The target is the ferrous iron transporter FeoA-like domain-containing protein from Amedibacterium intestinale.

Target sequence, numbered from its first residue: MRADQLKKGEIARIIHIDVEPFLKKRLFFMGVHEGGRIRYIMSSPFYDPLLFMAAGNWLLLRKDIAKQIEVEVGQ
Starting nanobody, also numbered straight through from its first residue: EVQLVESGGGLVQPGGSLRLSCTTSTSVLRLFGVGWYRQAPGKQRELVASIFFGGERIYADSMKGRFTISRDNARNTVFLEMNNLTTEDTAVYYCNALFYTPSRVAFDYWGQGTQVTVSS

Structure prediction before any mutation:
Amino acid sequence: MRADQLKKGEIARIIHIDVEPFLKKRLFFMGVHEGGRIRYIMSSPFYDPLLFMAAGNWLLLRKDIAKQIEVEVGQ
Amino acid sequence: EVQLVESGGGLVQPGGSLRLSCTTSTSVLRLFGVGWYRQAPGKQRELVASIFFGGERIYADSMKGRFTISRDNARNTVFLEMNNLTTEDTAVYYCNALFYTPSRVAFDYWGQGTQVTVSS
């Protein structure tokens, strides 16, 4: 599933990040990488952007970027 | 560009209280959220608390009950009330703002930090 499909409060493992290379480097610098964890917190009133917690930091992602992050809930 | 100015740090005895302030150069209502992080010497920066545009407040688990985050929209200021302080609360406290526009990937902005020292 994709990160934009997480329910409020769900924690997932990042399986694959299919974003363009500059954005992938930016995410890696923030501690967001394949094998890491991500939690969906809330959205703005307009349902974009989405707020996540990753690597102990707040992470705001556009919905179209969150759709490019494959995640697995559970375990 | 969003500018953040922290104030209210200083020296306090164990059991004491401090109120930190973070004043933003733009309306806090235009920000997705404003929060506080802290970094003690030799440790990683950690979340303390954040307040979001809708008024929702989120605290790190270890801070619940001792710290209170609030905002004054008229003054573009976010406050952190810190009570029952211990030496383990000694750190530089940083204000952080989450800013987003529809045309850009979201940014966070950081203040310069304010030192809090808890010592007898």

All structures and binding effects described here are computed predictions; none has been measured.

Trial 1. The template is the best design so far, which at first is the starting nanobody. What happens if it takes four mutations: glycine 33 to alanine in CDR1, phenylalanine 53 to isoleucine in CDR2, and tyrosine 100 to leucine and arginine 104 to glutamate in CDR3?

Prediction: binding is reduced, and the template stays as it was. Neither the template nor the variant is placed reliably on the target, so there are no contacts to explain the drop, and no single mutation can be blamed.

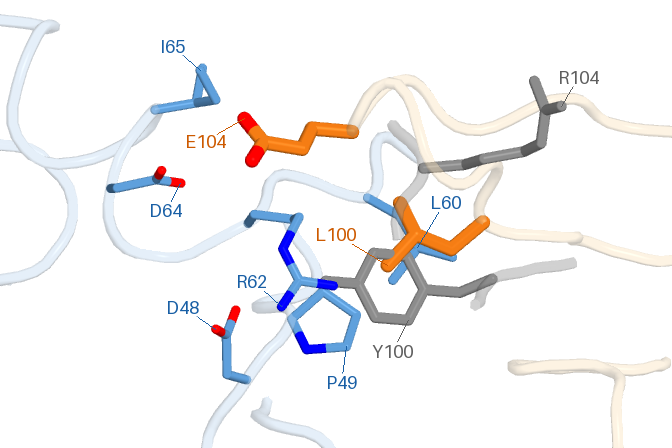
Tyrosine 100 to leucine and arginine 104 to glutamate, with the old side chains in gray, the new ones in orange and target residues including Pro49, Arg62 and Asp64 in blue. Here and below, any dashes link polar atoms that lie close in one sampled model; some don't hold up in repeat predictions, and the text doesn't count them.

Trial 2. From the same template, what do valine 34 to alanine in CDR1 and leucine 98 to isoleucine, tyrosine 100 to leucine and aspartate 108 to serine in CDR3 do together?

Prediction: binding is greatly improved, and all four mutations enter the template. The binder now has a trustworthy pose. Its Ile98 lies against target Leu51, Trp58, Leu59 and Leu60. Its Ser108 hydrogen-bonds to Asn57 and to the backbone of Trp58, pairs backbone to backbone with Trp58, and rests on that ring. Ala34 only grazes Trp58, and Leu100 has no lasting contact. A likely reason is that a greasy residue at 98 and a small polar one at 108 suit this mixed surface, though the four mutations are not separated.

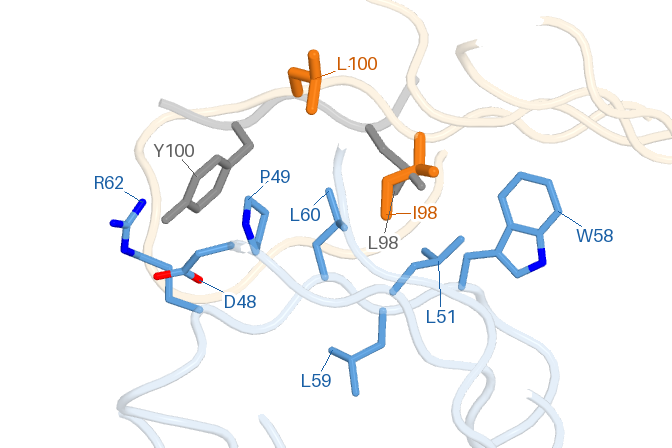
Leucine 98 to isoleucine and tyrosine 100 to leucine, near target residues Leu51, Trp58, Leu59 and Leu60.

Trial 3. How does the template respond to isoleucine 58 to glutamate in CDR2 and alanine 106 to serine in CDR3?

Prediction: the variant is superior by the score, a plain gain, and becomes the template. Ile58 had no steady partner; Glu58 comes just within reach of target Arg39, where opposite charges may help a little. Residue 106 keeps its backbone-to-backbone hydrogen bond with Leu60. Nearby, binder Phe107 trades Val32 for Leu27. These shifts are too small to account for the gain or to divide it between the mutations.

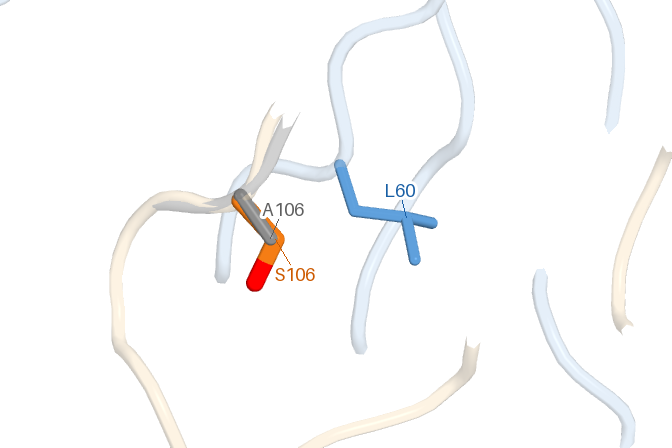
Alanine 106 to serine, beside target Leu60.

Trial 4. Can CDR3 take isoleucine 98 to phenylalanine along with phenylalanine 107 to tyrosine?

Prediction: affinity falls steeply, and the template is kept. Before, Ile98 covered Leu51, Trp58, Leu59 and Leu60, while Phe107 sat among Leu27, Met30 and Leu59. Afterwards the binder has no dependable placement. Perhaps the added bulk at 98 or the added hydroxyl at 107 suits these greasy surroundings poorly; the pair cannot tell us which.

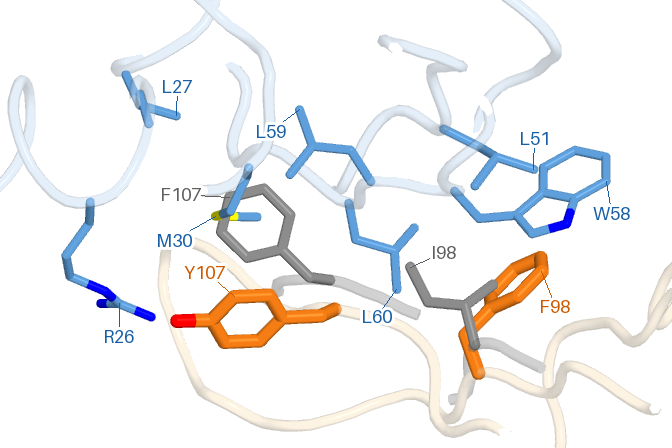
Isoleucine 98 to phenylalanine and phenylalanine 107 to tyrosine, with target residues Leu27, Met30, Trp58 and Leu59.

Trial 5. What follows from phenylalanine 32 to threonine and glycine 33 to alanine in CDR1, phenylalanine 53 to serine in CDR2, and arginine 104 to phenylalanine in CDR3?

Prediction: binding is reduced, so nothing is carried forward. Phe32 covered Met42, Ser43, Ser44, Leu51 and Leu60; Thr32 reaches only the two leucines. Ala33 settles more firmly on Trp58. At 53, contact with Pro45 gives way to a light touch on Met42. Phe104 keeps the backbone pairing with Arg62 and the packing against Arg62 and Ile65, but loses arginine's salt bridge with Glu20. Ile98 also loses Leu51. Lost greasy surface and lost charge pairing are both plausible causes.

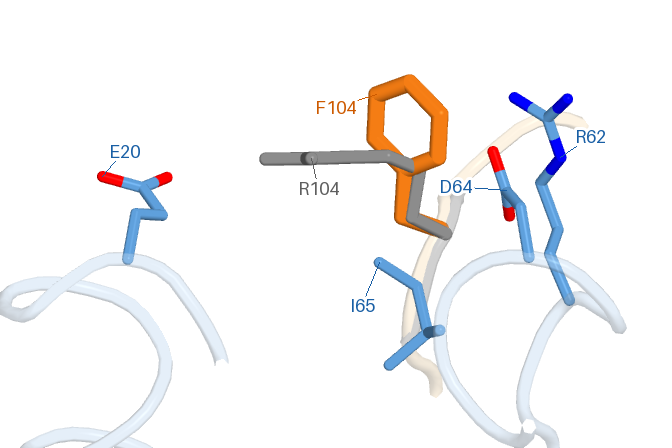
Arginine 104 to phenylalanine, near target residues Glu20, Arg62, Asp64 and Ile65.

Trial 6. What if two CDR3 aromatics change, phenylalanine 99 to glutamine and phenylalanine 107 to tyrosine?

Prediction: the variant is far inferior by the score, and the template remains. Residue 99 grazes Leu60 in both versions. Tyr107 holds on to Met30 but gives up Leu27 and Leu59, while Ser106 gains contact with Leu60. The loss may reflect a polar hydroxyl in a greasy site, although glutamine 99 is not ruled out.

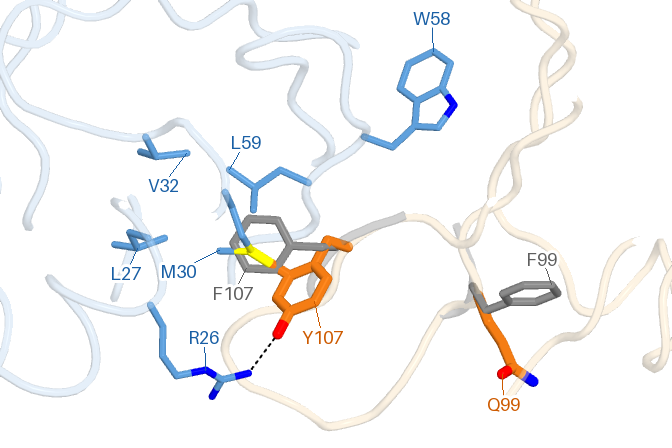
Phenylalanine 99 to glutamine and phenylalanine 107 to tyrosine, with target residues Leu27, Met30 and Leu59.

Trial 7. Do smaller greasy side chains work in CDR3, with leucine 100 to valine and phenylalanine 107 to leucine?

Prediction: affinity falls, and neither mutation is kept. Leu100 leaned on Pro49; Val100 only brushes Leu60. Leu107 still meets Met30 and Leu59 but not Leu27, although neighboring Val105 picks up Leu27 and Met30. Reduced side-chain size may be the cost, at either position or both.

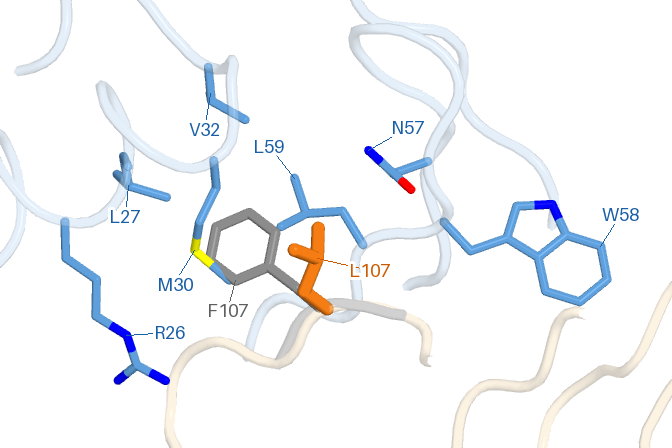
Phenylalanine 107 to leucine, among target residues Leu27, Met30 and Leu59.

Trial 8. How does the template fare with serine 50 to glycine in CDR2 and phenylalanine 99 to leucine, arginine 104 to serine and serine 106 to isoleucine in CDR3?

Prediction: binding is greatly reduced, and the template stands. It had Ser50 against Trp58, Arg104 bridging to Glu20 and resting on Arg62 and Ile65, and backbone pairings from 104 to Arg62 and from 106 to Leu60. The variant has no reliable pose in which to look for them. Losing arginine's charge may contribute, but four mutations arrived at once.

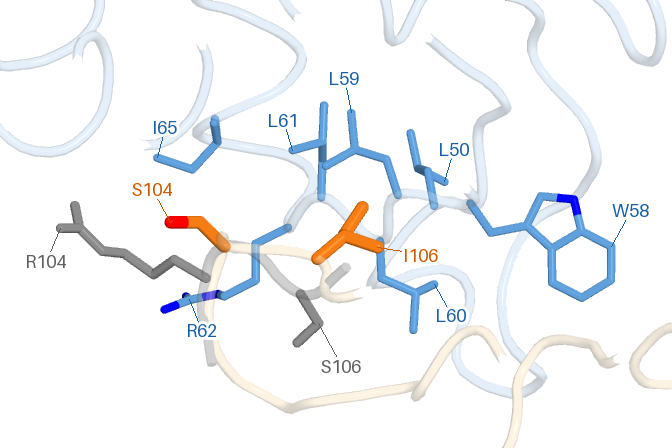
Arginine 104 to serine and serine 106 to isoleucine, with the variant laid onto the earlier design's pose near target residues Leu60, Arg62 and Ile65.

Trial 9. What do serine 50 to arginine in CDR2 and serine 106 to threonine in CDR3 change?

Prediction: binding is essentially unchanged, and the template is not replaced. Arg50 still rests on Trp58. Thr106 keeps the backbone pairing with Leu60 and adds side-chain contact with it. Both replacements preserve the existing contacts, which fits the flat result.

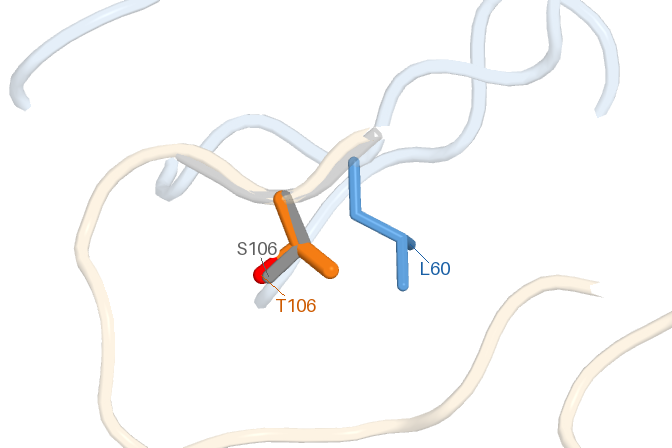
Serine 106 to threonine, beside target Leu60.

Trial 10. What if serine 50 becomes aspartate in CDR2, while CDR3 takes phenylalanine 99 to leucine, serine 103 to glutamate and valine 105 to leucine?

Prediction: there is no meaningful change in affinity, and the template stays. Residue 50 still meets Trp58, 99 still grazes Leu60, and 103 still grazes Arg62. Leu105 adds Leu27 to its contacts with Leu23 and Leu61, but the hydrogen bond from its backbone to Arg26 disappears. Asn96 gains Trp58 and Phe107 gains Val32. Gains and losses may roughly cancel.

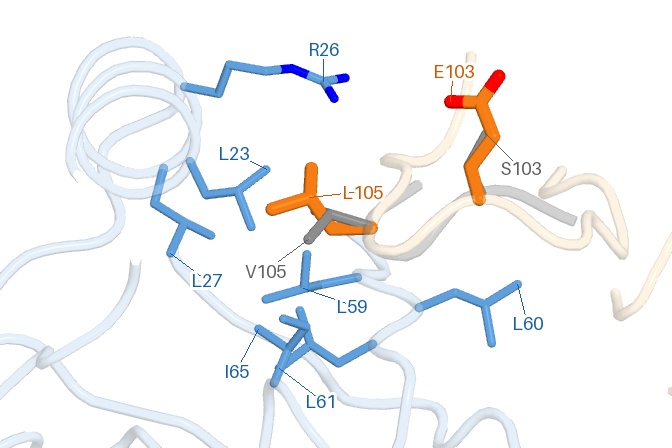
Serine 103 to glutamate and valine 105 to leucine, near target residues Leu23, Arg26, Leu27 and Leu61.

Trial 11. How do glycine 33 to alanine in CDR1 and phenylalanine 53 to isoleucine in CDR2 act as a pair?

Prediction: binding is improved, plainly though not dramatically, and both mutations join the template. Ala33 rests on Trp58, where Gly33 only skimmed it. Ile53 swaps Pro45 for a faint touch on Met42. Elsewhere, Arg104 gains a salt bridge with Asp64 and Val105 reaches Ile65, while Ile98 loses Leu51. Alanine's extra methyl group may help against Trp58, but the pair is not separated.

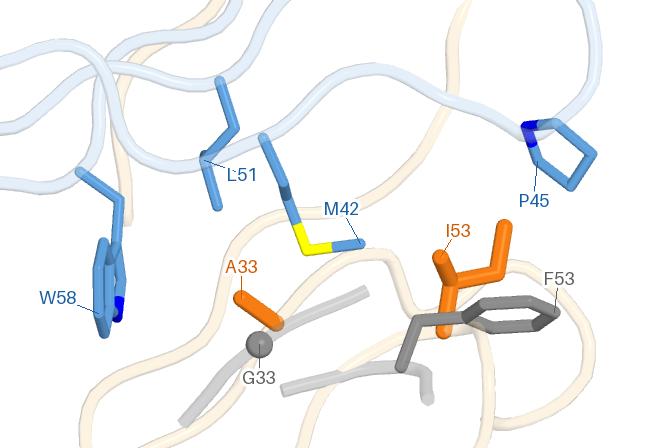
Glycine 33 to alanine and phenylalanine 53 to isoleucine, with target residues Met42, Pro45 and Trp58.

Trial 12. What happens with glycine 35 to glutamate in CDR1 and arginine 104 to threonine in CDR3?

Prediction: the variant is far inferior by the score, and the template is retained. Glu35 presses on Trp58, which Gly35 only grazed. Thr104 keeps its backbone pairing with Arg62 and its contacts with Arg62 and Ile65, but the salt bridge to Asp64 is gone. Glu56 also loses its salt bridge with Lys8, and Val105 loses Ile65. Lost charge pairing is a reasonable suspect, as is a bulky, charged residue at 35.

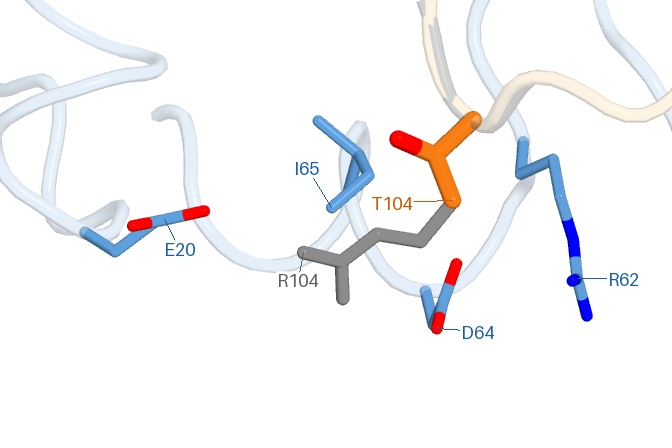
Arginine 104 to threonine, near target residues Arg62, Asp64 and Ile65.

Trial 13. Can CDR3 take arginine 104 to lysine together with phenylalanine 107 to leucine?

Prediction: affinity falls, and the template does not change. Lys104 reproduces all of arginine's contacts: the backbone pairing with Arg62, the packing on Arg62 and Ile65, and the salt bridge with Asp64. Leu107 keeps Met30 and meets Asn57, but loses Arg26, Leu27 and Leu59. The smaller side chain at 107 is therefore the likelier cause, though not a proven one.

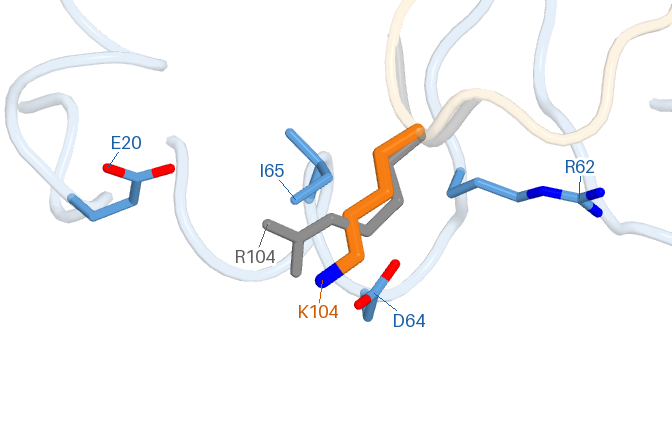
Arginine 104 to lysine, near target residues Arg62, Asp64 and Ile65.

Trial 14. Is there room for alanine 33 to tyrosine in CDR1, serine 50 to tyrosine in CDR2, and asparagine 96 to methionine and isoleucine 98 to tryptophan in CDR3?

Prediction: binding is greatly reduced, and the template holds. In it, Ala33 and Ser50 rest on Trp58, Asn96 hydrogen-bonds to Trp58, and Ile98 covers Trp58, Leu59 and Leu60. The variant yields no dependable pose. Crowding around Trp58 is a fair inference, since three of the new side chains are large aromatics.

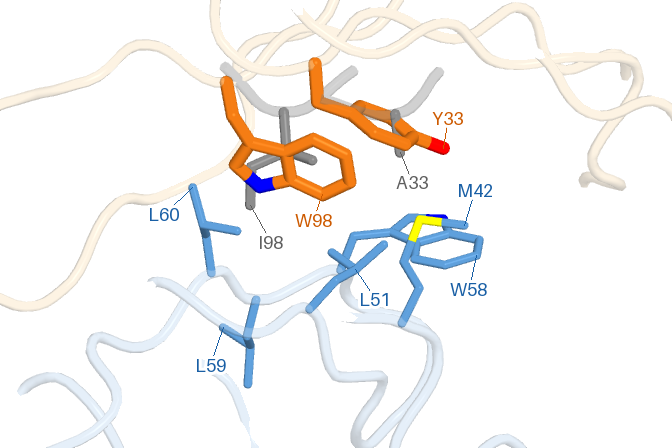
Alanine 33 to tyrosine and isoleucine 98 to tryptophan, with target residues Leu51, Trp58, Leu59 and Leu60.

Trial 15. What is the effect of phenylalanine 52 to serine in CDR2 with leucine 100 to phenylalanine, arginine 104 to glycine and serine 106 to tyrosine in CDR3?

Prediction: affinity drops sharply, and no mutation is adopted. The template's Phe52 covers Ile41, Met42, Leu51 and Trp58, Leu100 meets Pro49, Arg104 bridges to Asp64, and Ser106 pairs with the backbone of Leu60. No reliable pose survives the mutations. Losing the large greasy surface of Phe52 may matter, but its share cannot be isolated.

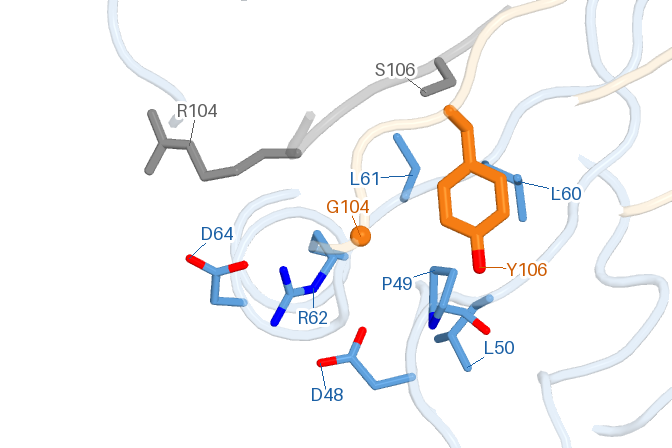
Arginine 104 to glycine and serine 106 to tyrosine, with the variant laid onto the earlier design's pose near target residues Pro49, Leu60, Arg62 and Asp64.

Trial 16. What do leucine 31 to isoleucine in CDR1, arginine 57 to threonine in CDR2, and isoleucine 98 to valine and arginine 104 to glutamate in CDR3 do?

Prediction: binding is about the same, and the template is left alone. Residues 31 and 57 have no steady target contact in either version. Val98 keeps Trp58 and Leu60 but loses Leu59. Glu104 keeps the backbone pairing with Arg62 and contact with Ile65, yet sits near the like-charged Asp64. Ala33 gains Leu51, and Val105 loses Ile65. The contacts do not explain why the charge reversal costs so little here.

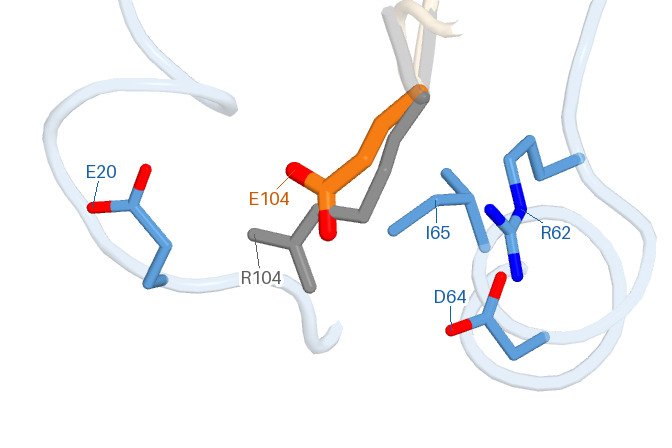
Arginine 104 to glutamate, near target residues Arg62, Asp64 and Ile65.

The overall best is the template formed in trial 11, whose predicted binding is far better than the starting nanobody's. It carries alanine 33, alanine 34, isoleucine 53, glutamate 58, isoleucine 98, leucine 100, serine 106 and serine 108.

Final nanobody sequence: EVQLVESGGGLVQPGGSLRLSCTTSTSVLRLFAAGWYRQAPGKQRELVASIFIGGEREYADSMKGRFTISRDNARNTVFLEMNNLTTEDTAVYYCNAIFLTPSRVSFSYWGQGTQVTVSS

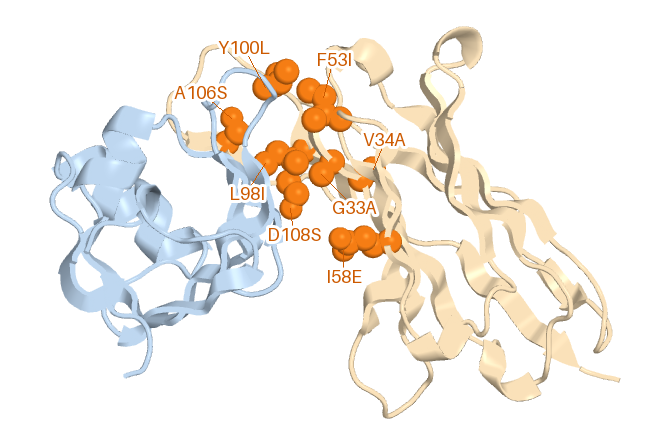
The whole final complex, with the target in pale blue, the binder in pale orange and the side chains that differ from the start as orange spheres.

For this target, the predictions favor a greasy CDR surface edged with polar and charged contacts. Phe107 is the clearest position to preserve: it sits among Arg26, Leu27, Met30 and Leu59, and every trial replacing it with tyrosine or leucine scores worse, though always alongside another mutation. Phe32 and Phe52 offer broad greasy cover, and the trials that swap them for small polar residues also lose.

Around Trp58, modest side chains are favored. Alanine suits 33, and isoleucine suits 98, where valine is tolerated; the trials bringing large aromatics to these positions fail. Position 50 accepts serine, arginine or aspartate, while glycine and tyrosine appear only in losing combinations. Ser108 supplies hydrogen bonds to Asn57 and Trp58. At 106, serine or threonine keeps the backbone pairing with Leu60; isoleucine and tyrosine appear only in failed combinations.

Leucine at 100 meets Pro49, and valine or phenylalanine there accompanies losses. Arginine at 104 can pair with acidic Asp64, and lysine keeps that contact, but the neutral result with glutamate warns against calling the positive charge essential. The predictions advise against polar replacements in the greasy contacts, oversized groups near Trp58, and glutamate at 35, with the caution that most of these mutations were never tested alone.